Client: What are the target and the starting design?

Consultant: The target is a T9SS C-terminal target domain-containing protein from Ignavibacteriales, possibly just one domain of it, and the binder is an antibody Fv.

Target sequence: MRMDGNIMSIWTALIDDSQLATGIEQEQHVPSEFRLYQNYPNPFNPETTISYDLKEPAHIQLKVYNVLGLEIATLVDESKQPGNYKVTVNARHLERSREMASGVYVYRLTTGKSEAVCKMVYLK

Starting design: VH: QVQLVESGGGVAQPGRSLRLSCAASGFTFSKYGMHWVRQAPGKGLEWVAGINSLLDIIYYTDSVKGRFTISRDNSRSTLYLDINSLRAEDTAVYYCARLEVLDGEGYFDLWGLGTLVTVSS VL: DIQVTQSPSSLSAFVGDRVTITCRASQGIDSLFNWYQQKPGRAPKLLISSNGRLQRGVPSRFTASGSGTHFTLTISSLQPEDFATYYCQQIPISLTLAFGGGTKVDIK

The predicted pose of the binder on its target:
Amino acid sequence: MRMDGNIMSIWTALIDDSQLATGIEQEQHVPSEFRLYQNYPNPFNPETTISYDLKEPAHIQLKVYNVLGLEIATLVDESKQPGNYKVTVNARHLERSREMASGVYVYRLTTGKSEAVCKMVYLK
Amino acid sequence: QVQLVESGGGVAQPGRSLRLSCAASGFTFSKYGMHWVRQAPGKGLEWVAGINSLLDIIYYTDSVKGRFTISRDNSRSTLYLDINSLRAEDTAVYYCARLEVLDGEGYFDLWGLGTLVTVSS
Amino acid sequence: DIQVTQSPSSLSAFVGDRVTITCRASQGIDSLFNWYQQKPGRAPKLLISSNGRLQRGVPSRFTASGSGTHFTLTISSLQPEDFATYYCQQIPISLTLAFGGGTKVDIK
């Protein structure tokens, strides 16, 4: 059975024998690589989405830094299974009631073995 | 020894250019944000420019934007400041400074001795 | 932009005096403040980071406190080696690196 992302799509439960037109099978799709995508929208105001792929189980951290390298937020800090993931950032409601100023920021995804870094632009 | 050594200062006429260098030793240069801070004679400290260690993102104080260029060469552990279109108000001692980031804190924990730039007609 | 106002701009004091130097930011929410000492002809030296963390080799007569937009450096009993210019530096979450204007501490 093929699964779209981590969601199983089941066609066989909806079909009698005379209506099997496509024979849809759903498979779990595990990403082939560890990857951090550019956020969208970018620039953003006040929300953006960060996407990433995990090819294997890992404890991950996804953190936001200002251009000085100071950590301003932790968006994800947990163990995850392989898959495709998204997280939403709201510049007005960061951790500890912090509010972002307009400017360039960096987000960094780390595991025990890997890291990836991208920049994003907040424009009020 | 952990140290920063600036060079390239001197006397220059308005409208000319200078390159300042800062040689780092005793630490992993590429792991740190690096900055220039200047001090006009008899005046206070003014932050000028920085380049971070994450994506080498560059930022400037407004008064120098468009005239100054910060850069770094990690293979030579050297920070640069190219100062173009020099003005009298650029006369200052220029310090190279290392930004330490620890536990969500940021501070300049290592400074060079400075190099003097004098702009005179 | 965040403006940092440091006061007084200078003071004269006797050895043994208690000295207080103040920095205010025009805005900021729980900003971190660093304090530097600079002697003539020398580079600045970090004294206190993160609103009170005393750097190695800095005497305990130096203390810093404050929150919000108001921060102080106190020297409880001024010593001859403390005659210098002191600078605060605000490190906010936003991108603004601002030094205070400095406080020159002279012998009286």
């Amino acid at each position: 059975m093929r699964m779209d992302g981590n969601i199983m799509s089941i066609w066989t439960a909806l079909i009698d024998d005379s209506q099997l037109a496509t024979g849809i099978e759903q498979e779990q799709h595990v990403p082939s690589e560890f990857r951090l995508y550019q956020n969208y929208p970018n620039p953003f105001n006040p929300e953006t989405t960060i996407s990433y792929d995990l090819k294997e189980p890992a404890h991950i951290q996804l953190k936001v830094y200002n251009v000085l390298g100071l950590e301003i937020a932790t968006l994800v800090d947990e163990s995850k299974q392989p898959g495709n993931y998204k997280v939403t950032v709201n510049a007005r409601h960061l951790e500890r009631s912090r509010e972002m100023a307009s400017g360039v920021y960096v987000y960094r995804l780390t595991t025990g073995k890997s890291e990836a870094v991208c920049k994003m632009v907040y424009l009020k | 020894q952990v140290q920063l050594v600036e060079s390239g200062g001197g006397v220059a006429q308005p409208g000319r250019s200078l390159r300042l260098s800062c040689a780092a030793s005793g630490f992993t240069f590429s792991k740190y944000g690096m900055h220039w801070v200047r001090q006009a004679p008899g005046k206070g400290l003014e932050w000028v420019a920085g380049i971070n260690s994450l994506l080498d993102i560059i930022y400037y104080t407004d008064s120098v934007k468009g005239r100054f260029t910060i850069s770094r060469d990690n293979s030579r552990s050297t920070l640069y400041l190219d100062i173009n279109s020099l003005r009298a108000e650029d006369t200052a001692v220029y310090y190279c400074a290392r930004l330490e980031v620890l536990d969500g804190e940021g501070y300049f924990d290592l400074w060079g001795l400075g190099t003097l730039v004098t702009v005179s007609s | 932009d965040i403006q940092v106002t440091q006061s007084p701009s200078s003071l004269s004091a006797f050895v043994g005096d208690r000295v207080t130097i103040t920095c205010r930011a025009s805005q900021g929410i729980d900003s971190l403040f660093n304090w530097y000492q600079q002697k003539p002809g020398r580079a600045p030296k970090l004294l206190i980071s993160s609103n009170g963390r005393l750097q190695r080799g800095v005497p305990s007569r130096f203390t810093a406190s404050g929150s919000g937009t108001h921060f102080t450096l106190t020297i409880s009993s001024l010593q001859p080696e403390d005659f210098a210019t002191y600078y605060c530096q605000q490190i906010p979450i936003s991108l603004t690196l601002a030094f205070g204007g400095g406080t020159k501490v002279d012998i009286k």

Numbering runs sequentially along each chain. All structures and binding effects here are model predictions, not experimental findings.

Client: How does the antibody sit?

Consultant: It gathers around a greasy target loop. Heavy N52, I57 and Y59 and light L95 meet target V67, with N52 hydrogen-bonding to its backbone. Heavy Y59 and L99 and light L95 and L97 surround target L68, while heavy V101 covers target L70. Light I93 touches target I72 and R98, and its backbone hydrogen-bonds to target N66. On the target's strands, heavy L54 rests against Y65 and V106, and heavy L55 against V117, C118 and K119.

Client: With that as the template, what does the first step do, with heavy L to Y at position 55, heavy Y to W at 59 and light L to V at 97?

Consultant: It is predicted to impair binding, so the template stays. The variant cannot be placed reliably. Larger rings might crowd the target's strands and V67, and valine might fall short of target L68, but the effects cannot be separated.

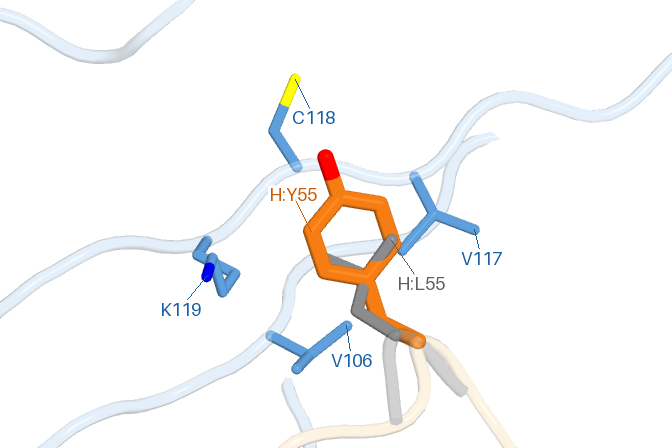
Heavy L to Y at position 55 near target V106, V117, C118 and K119, with the old side chain gray, the new one orange and the target blue. Throughout, dashed lines are the polar contacts of just the one model drawn; the text counts only contacts that most of the models share.

Client: What about light L to I at position 32 and light L to S at 95?

Consultant: The predicted effect is positive, and both enter the template. Light L32 has no steady contact, whereas isoleucine reaches target L70. Light S95 only grazes target N66 and L68, giving up leucine's hold on V67 and L68. Heavy L55 gains target V106, and heavy Y59 loses target L68. Covering L70 may outweigh the losses, though neither substitution is tested alone.

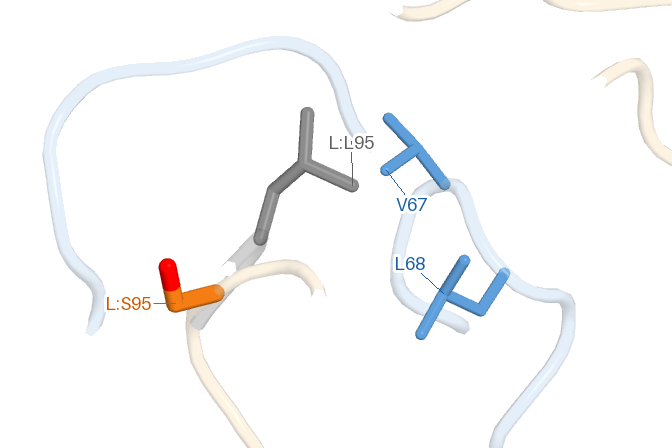
Light L to S at position 95 beside target V67 and L68.

Client: Next, heavy L to S at position 99, light D to H at 30 and light I to L at 93?

Consultant: These are predicted to diminish binding sharply, with no dependable pose. Serine removes hydrophobic bulk beside target L68, and histidine replaces the acid that pairs with target R98 in this template. Those changes could contribute, as could reshaping light 93.

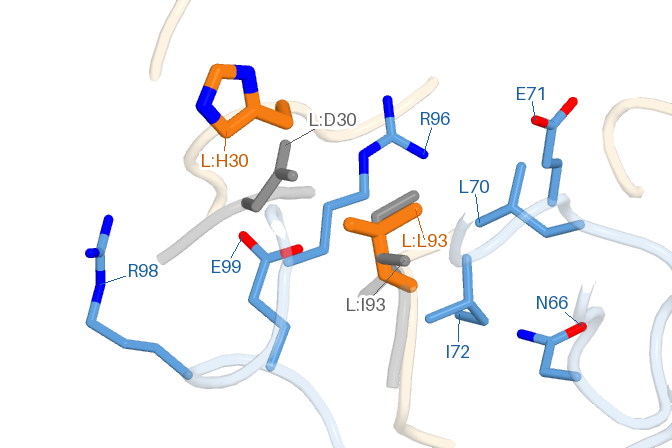
Light I to L at position 93 and D to H at 30, near target N66, L70, I72 and R98.

Client: And light I to F at position 32 with light S to Y at 94?

Consultant: The pair is predicted to impair binding. Light F32 still meets target L70. Light Y94 spreads across target S97, E99, M100, A101 and Y105, but lacks serine's hydrogen bond to the target E99 backbone. Heavy L55 and I57 lose target V106, and light I93 loses target R98, suggesting that the added bulk shifts the whole fit.

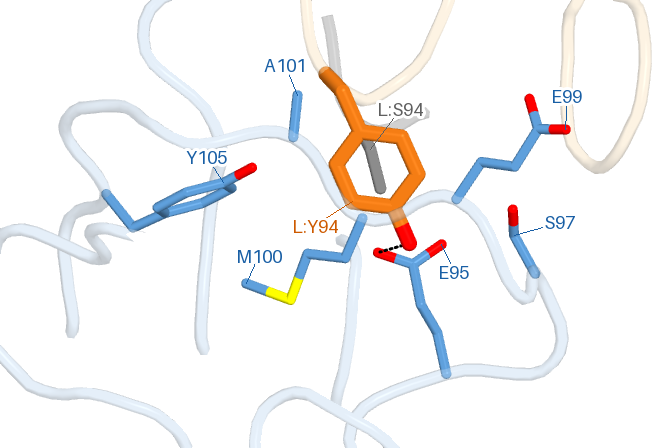
Light S to Y at position 94 among target S97, E99, M100, A101 and Y105.

Client: How do light I to V at position 32 and light I to Q at 91 fare?

Consultant: The predicted effect is strongly negative, and the docking becomes uncertain. Valine shortens the side chain touching target L70. Glutamine puts a polar amide where isoleucine brushes target L68 and L70, plausibly a poor match for two leucines.

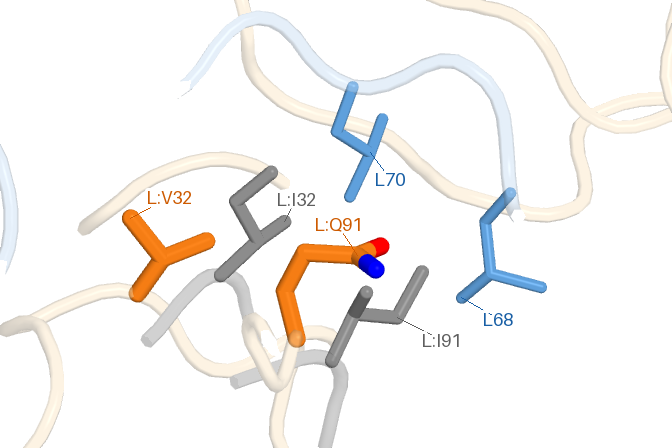
Light I to Q at position 91 and I to V at 32, beside target L68 and L70.

Client: Suppose the step is heavy N to T at position 52, light I to Y at 32 and light I to D at 93?

Consultant: It is predicted to impair binding severely, leaving no trustworthy arrangement. Threonine may miss asparagine's hydrogen bond to target V67, and tyrosine may crowd target L70. Aspartate could in principle pair with target R98, but brings charge beside hydrophobic I72.

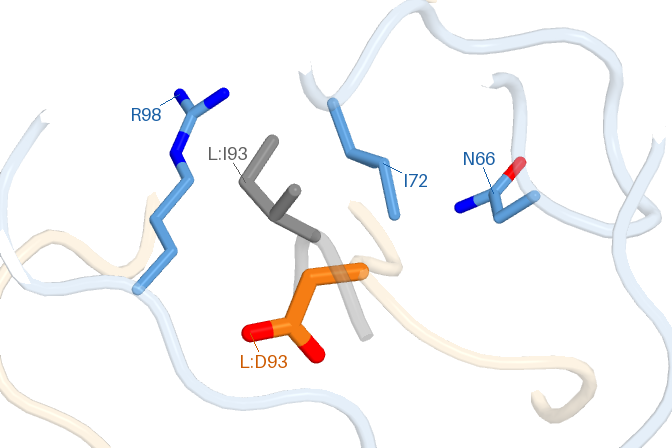
Light I to D at position 93, overlaid on the template's pose near target N66, I72 and R98.

Client: What of heavy Y to H at position 59 and light I to F at 91?

Consultant: Together they are predicted to diminish binding greatly, and the pose is unresolved. Histidine offers target V67 a smaller, more polar ring. Light I91 only skims the target leucines, but that need not mean there is room for phenylalanine.

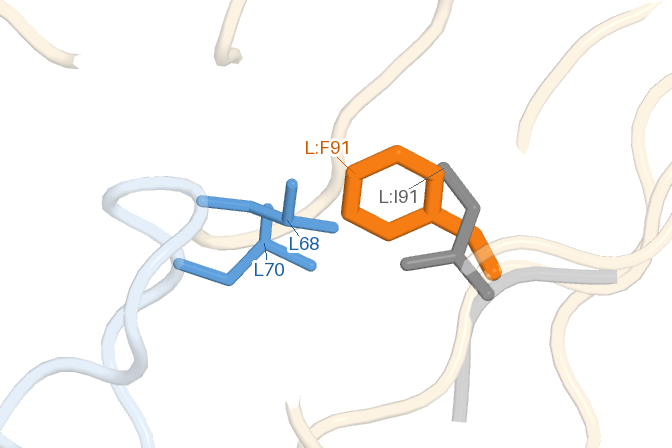
Light I to F at position 91, overlaid on the template's pose near target L68 and L70.

Client: Then light P to V at position 92 and light L to K at 97?

Consultant: The predicted effect is very negative, without a reliable placement. Lysine brings a charge to where leucine lies against target L68, which is probably costly. Light P92 hardly reaches target N66, but its rigid ring may shape the binder's loop.

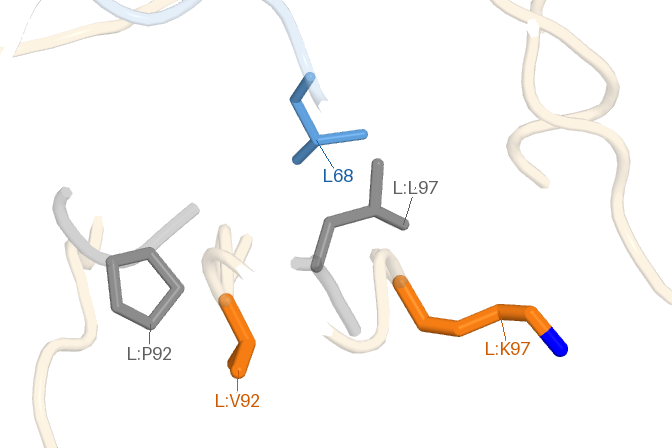
Light L to K at position 97 and P to V at 92, near target L68.

Client: What happens with light D to S at position 30 and light I to L at 93?

Consultant: This step is predicted to diminish binding. Light L93 keeps the backbone bond to target N66 and the contact with I72, and adds L70. However, both positions let go of target R98, and serine finds nothing steady to replace the salt bridge. That uncompensated loss is a plausible cause.

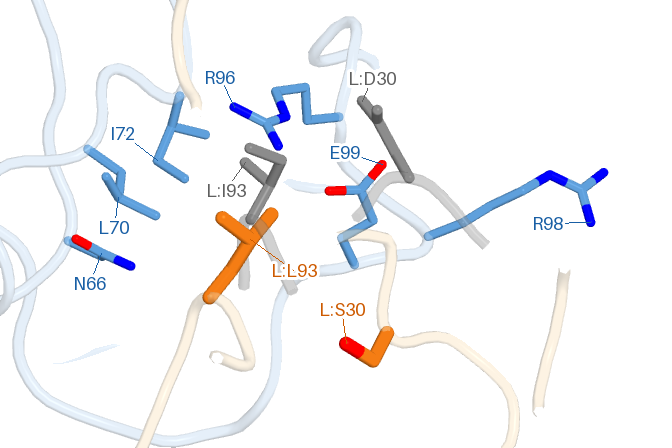
Light I to L at position 93 and D to S at 30, near target N66, L70, I72 and R98.

Client: And heavy L to H at position 99, heavy E to Q at 105 and light P to A at 92?

Consultant: The trio is predicted to impair binding heavily, and no clear pose emerges. Histidine makes a partner of target L68 more polar. Heavy E105 and light P92 have only marginal contacts, with target L70 and N66 respectively, which say little about their share.

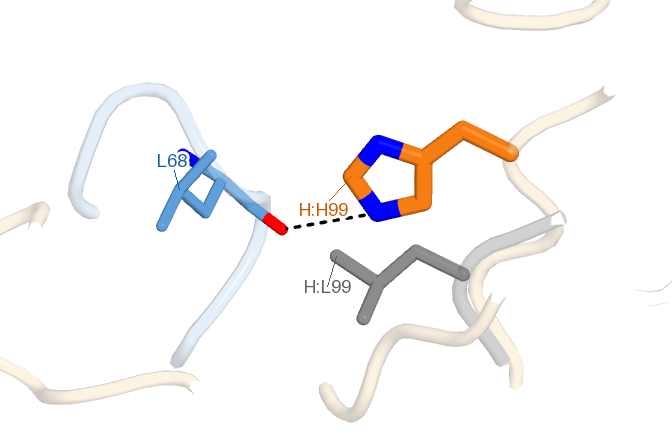
Heavy L to H at position 99 beside target L68.

Client: How about heavy L to F at position 99 and light I to Y at 93?

Consultant: This is predicted to boost binding, and the template takes both. Heavy F99 keeps target L68 and adds L70. Light Y93 also adds target L70, while retaining I72, R98 and the backbone bond to N66. The two rings probably bury the leucine ridge more fully, though the credit cannot be divided.

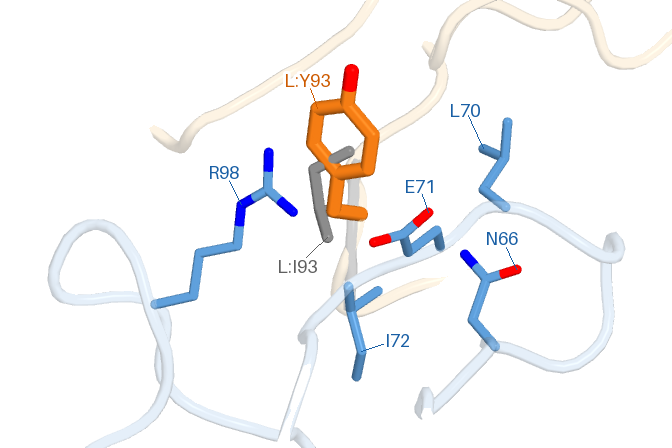
Light I to Y at position 93 among target N66, L70, E71, I72 and R98.

Client: From there, heavy L to V at position 55, heavy F to Y at 99 and light I to T at 32?

Consultant: The predicted effect is sharply negative, and the antibody's position is left in doubt. Valine has less reach toward the target's strands, while tyrosine and threonine bring hydroxyls toward target L68 and L70. Burying those without hydrogen-bond partners would be unfavorable.

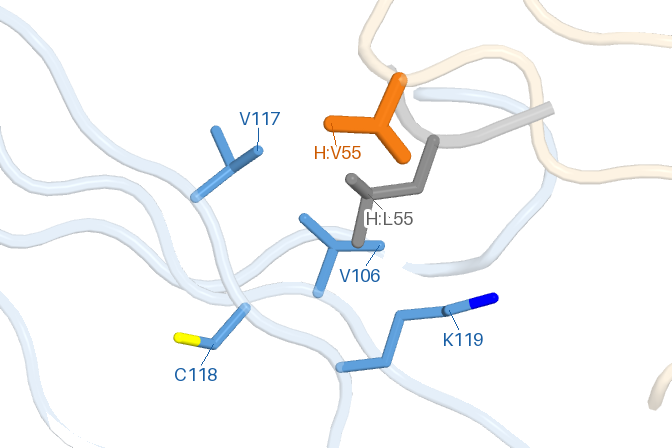
Heavy L to V at position 55 facing target V106, V117, C118 and K119.

Client: What about heavy N to A at position 52, heavy G to N at 106 and light Y to A at 93?

Consultant: They are predicted to diminish binding drastically, with no credible docking. The alanines remove the amide that bonds to target V67 and the ring spanning target L70, I72 and R98. Asparagine also adds bulk where heavy G106 skirts target L70.

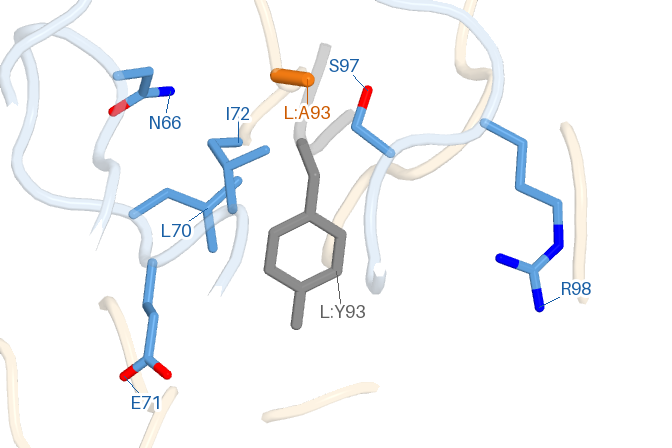
Light Y to A at position 93 near target N66, L70, I72 and R98.

Client: And heavy F to P at position 99 with heavy G to H at 106?

Consultant: That is predicted to impair binding greatly, again without a settled pose. Proline removes the aromatic cover over target L68 and L70 and restricts the backbone. Histidine may not fit where glycine sits.

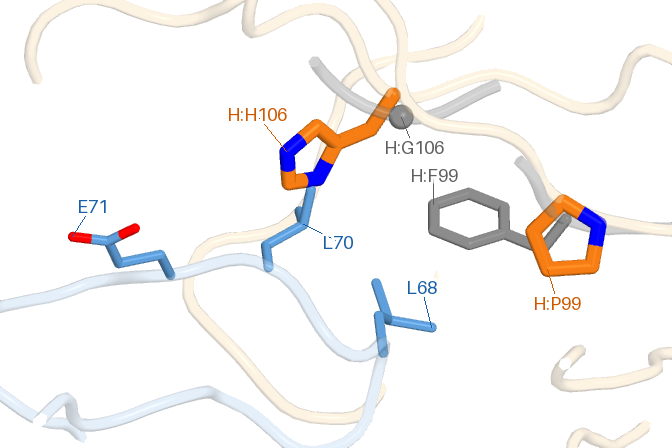
Heavy G to H at position 106 and F to P at 99, overlaid on the template's pose near target L68, L70 and E71.

Client: What if light I goes to L at position 32 and light Y to I at 93?

Consultant: The predicted effect of restoring these starting residues is negative. Light L32 still touches target L70 here. Light I93 keeps target N66 and I72 but loses L70 and R98. Light D30 also loses its salt bridge, although light S94 gains target A101. This fits the idea that tyrosine's reach helps, without isolating it.

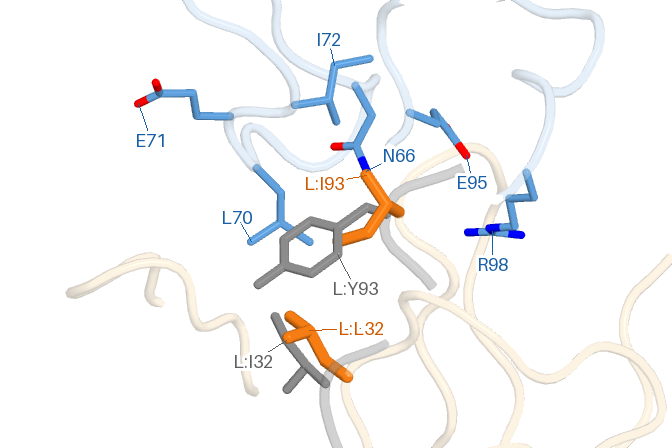
Light Y to I at position 93 and I to L at 32, near target N66, L70, I72 and R98.

Client: And heavy I to A at position 58, light D to N at 30 and light G to H at 52?

Consultant: These are predicted to improve binding, and all join the template. Light N30 trades the salt bridge with target R98 for a hydrogen bond to the target R96 backbone, so that charge pair appears dispensable. Heavy I57 loses target V67. Heavy 58 and light 52 make no steady target contact before or after, leaving any contribution from them unexplained.

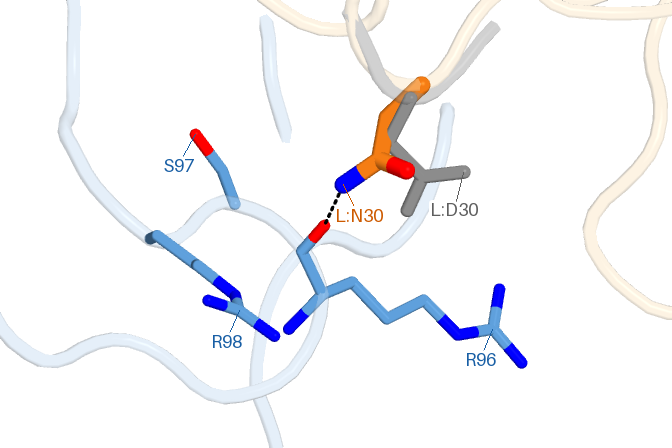
Light D to N at position 30 beside target R96, S97 and R98.

Client: Which design comes out best overall?

Consultant: This latest template, which has a confidently modelled interface and is predicted to bind far better than the start. It carries heavy A58 and F99, and light N30, I32, H52, Y93 and S95.

Final design: VH: QVQLVESGGGVAQPGRSLRLSCAASGFTFSKYGMHWVRQAPGKGLEWVAGINSLLDIAYYTDSVKGRFTISRDNSRSTLYLDINSLRAEDTAVYYCARFEVLDGEGYFDLWGLGTLVTVSS VL: DIQVTQSPSSLSAFVGDRVTITCRASQGINSIFNWYQQKPGRAPKLLISSNHRLQRGVPSRFTASGSGTHFTLTISSLQPEDFATYYCQQIPYSSTLAFGGGTKVDIK

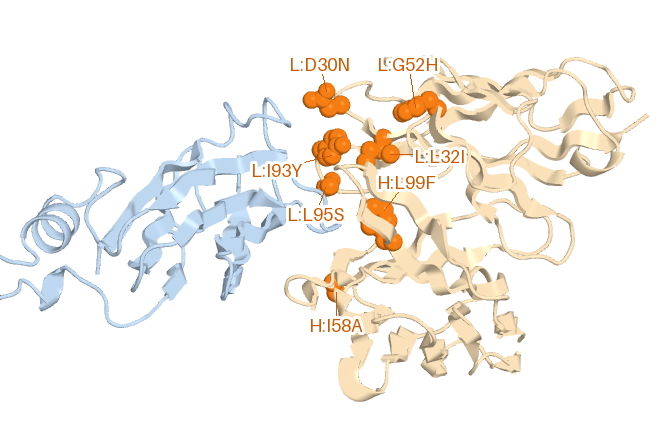
The final complex, with the target pale blue, the binder pale orange and side chains that differ from the start as orange spheres.

Client: So what does this target want from a binder?

Consultant: The predictions favor hydrophobic cover for target L68 and L70, supplied by heavy F99 and V101 and light I32 and L97, with a tyrosine at light 93 spanning target L70 and I72. On the target's strands, they favor aliphatic side chains like heavy L54, L55 and I57.

Polar groups fit where they have partners: heavy N52 and Y59 bond to the target V67 backbone, light N30 to the target R96 backbone, and the light Y93 backbone to target N66.

The predictions argue against charged or small polar replacements for the main contacts with the target leucines, shrinking heavy 99 or light 93, and adding bulk at light 91, light 94 or heavy 106. Since every step combines substitutions, each single-position preference remains an inference.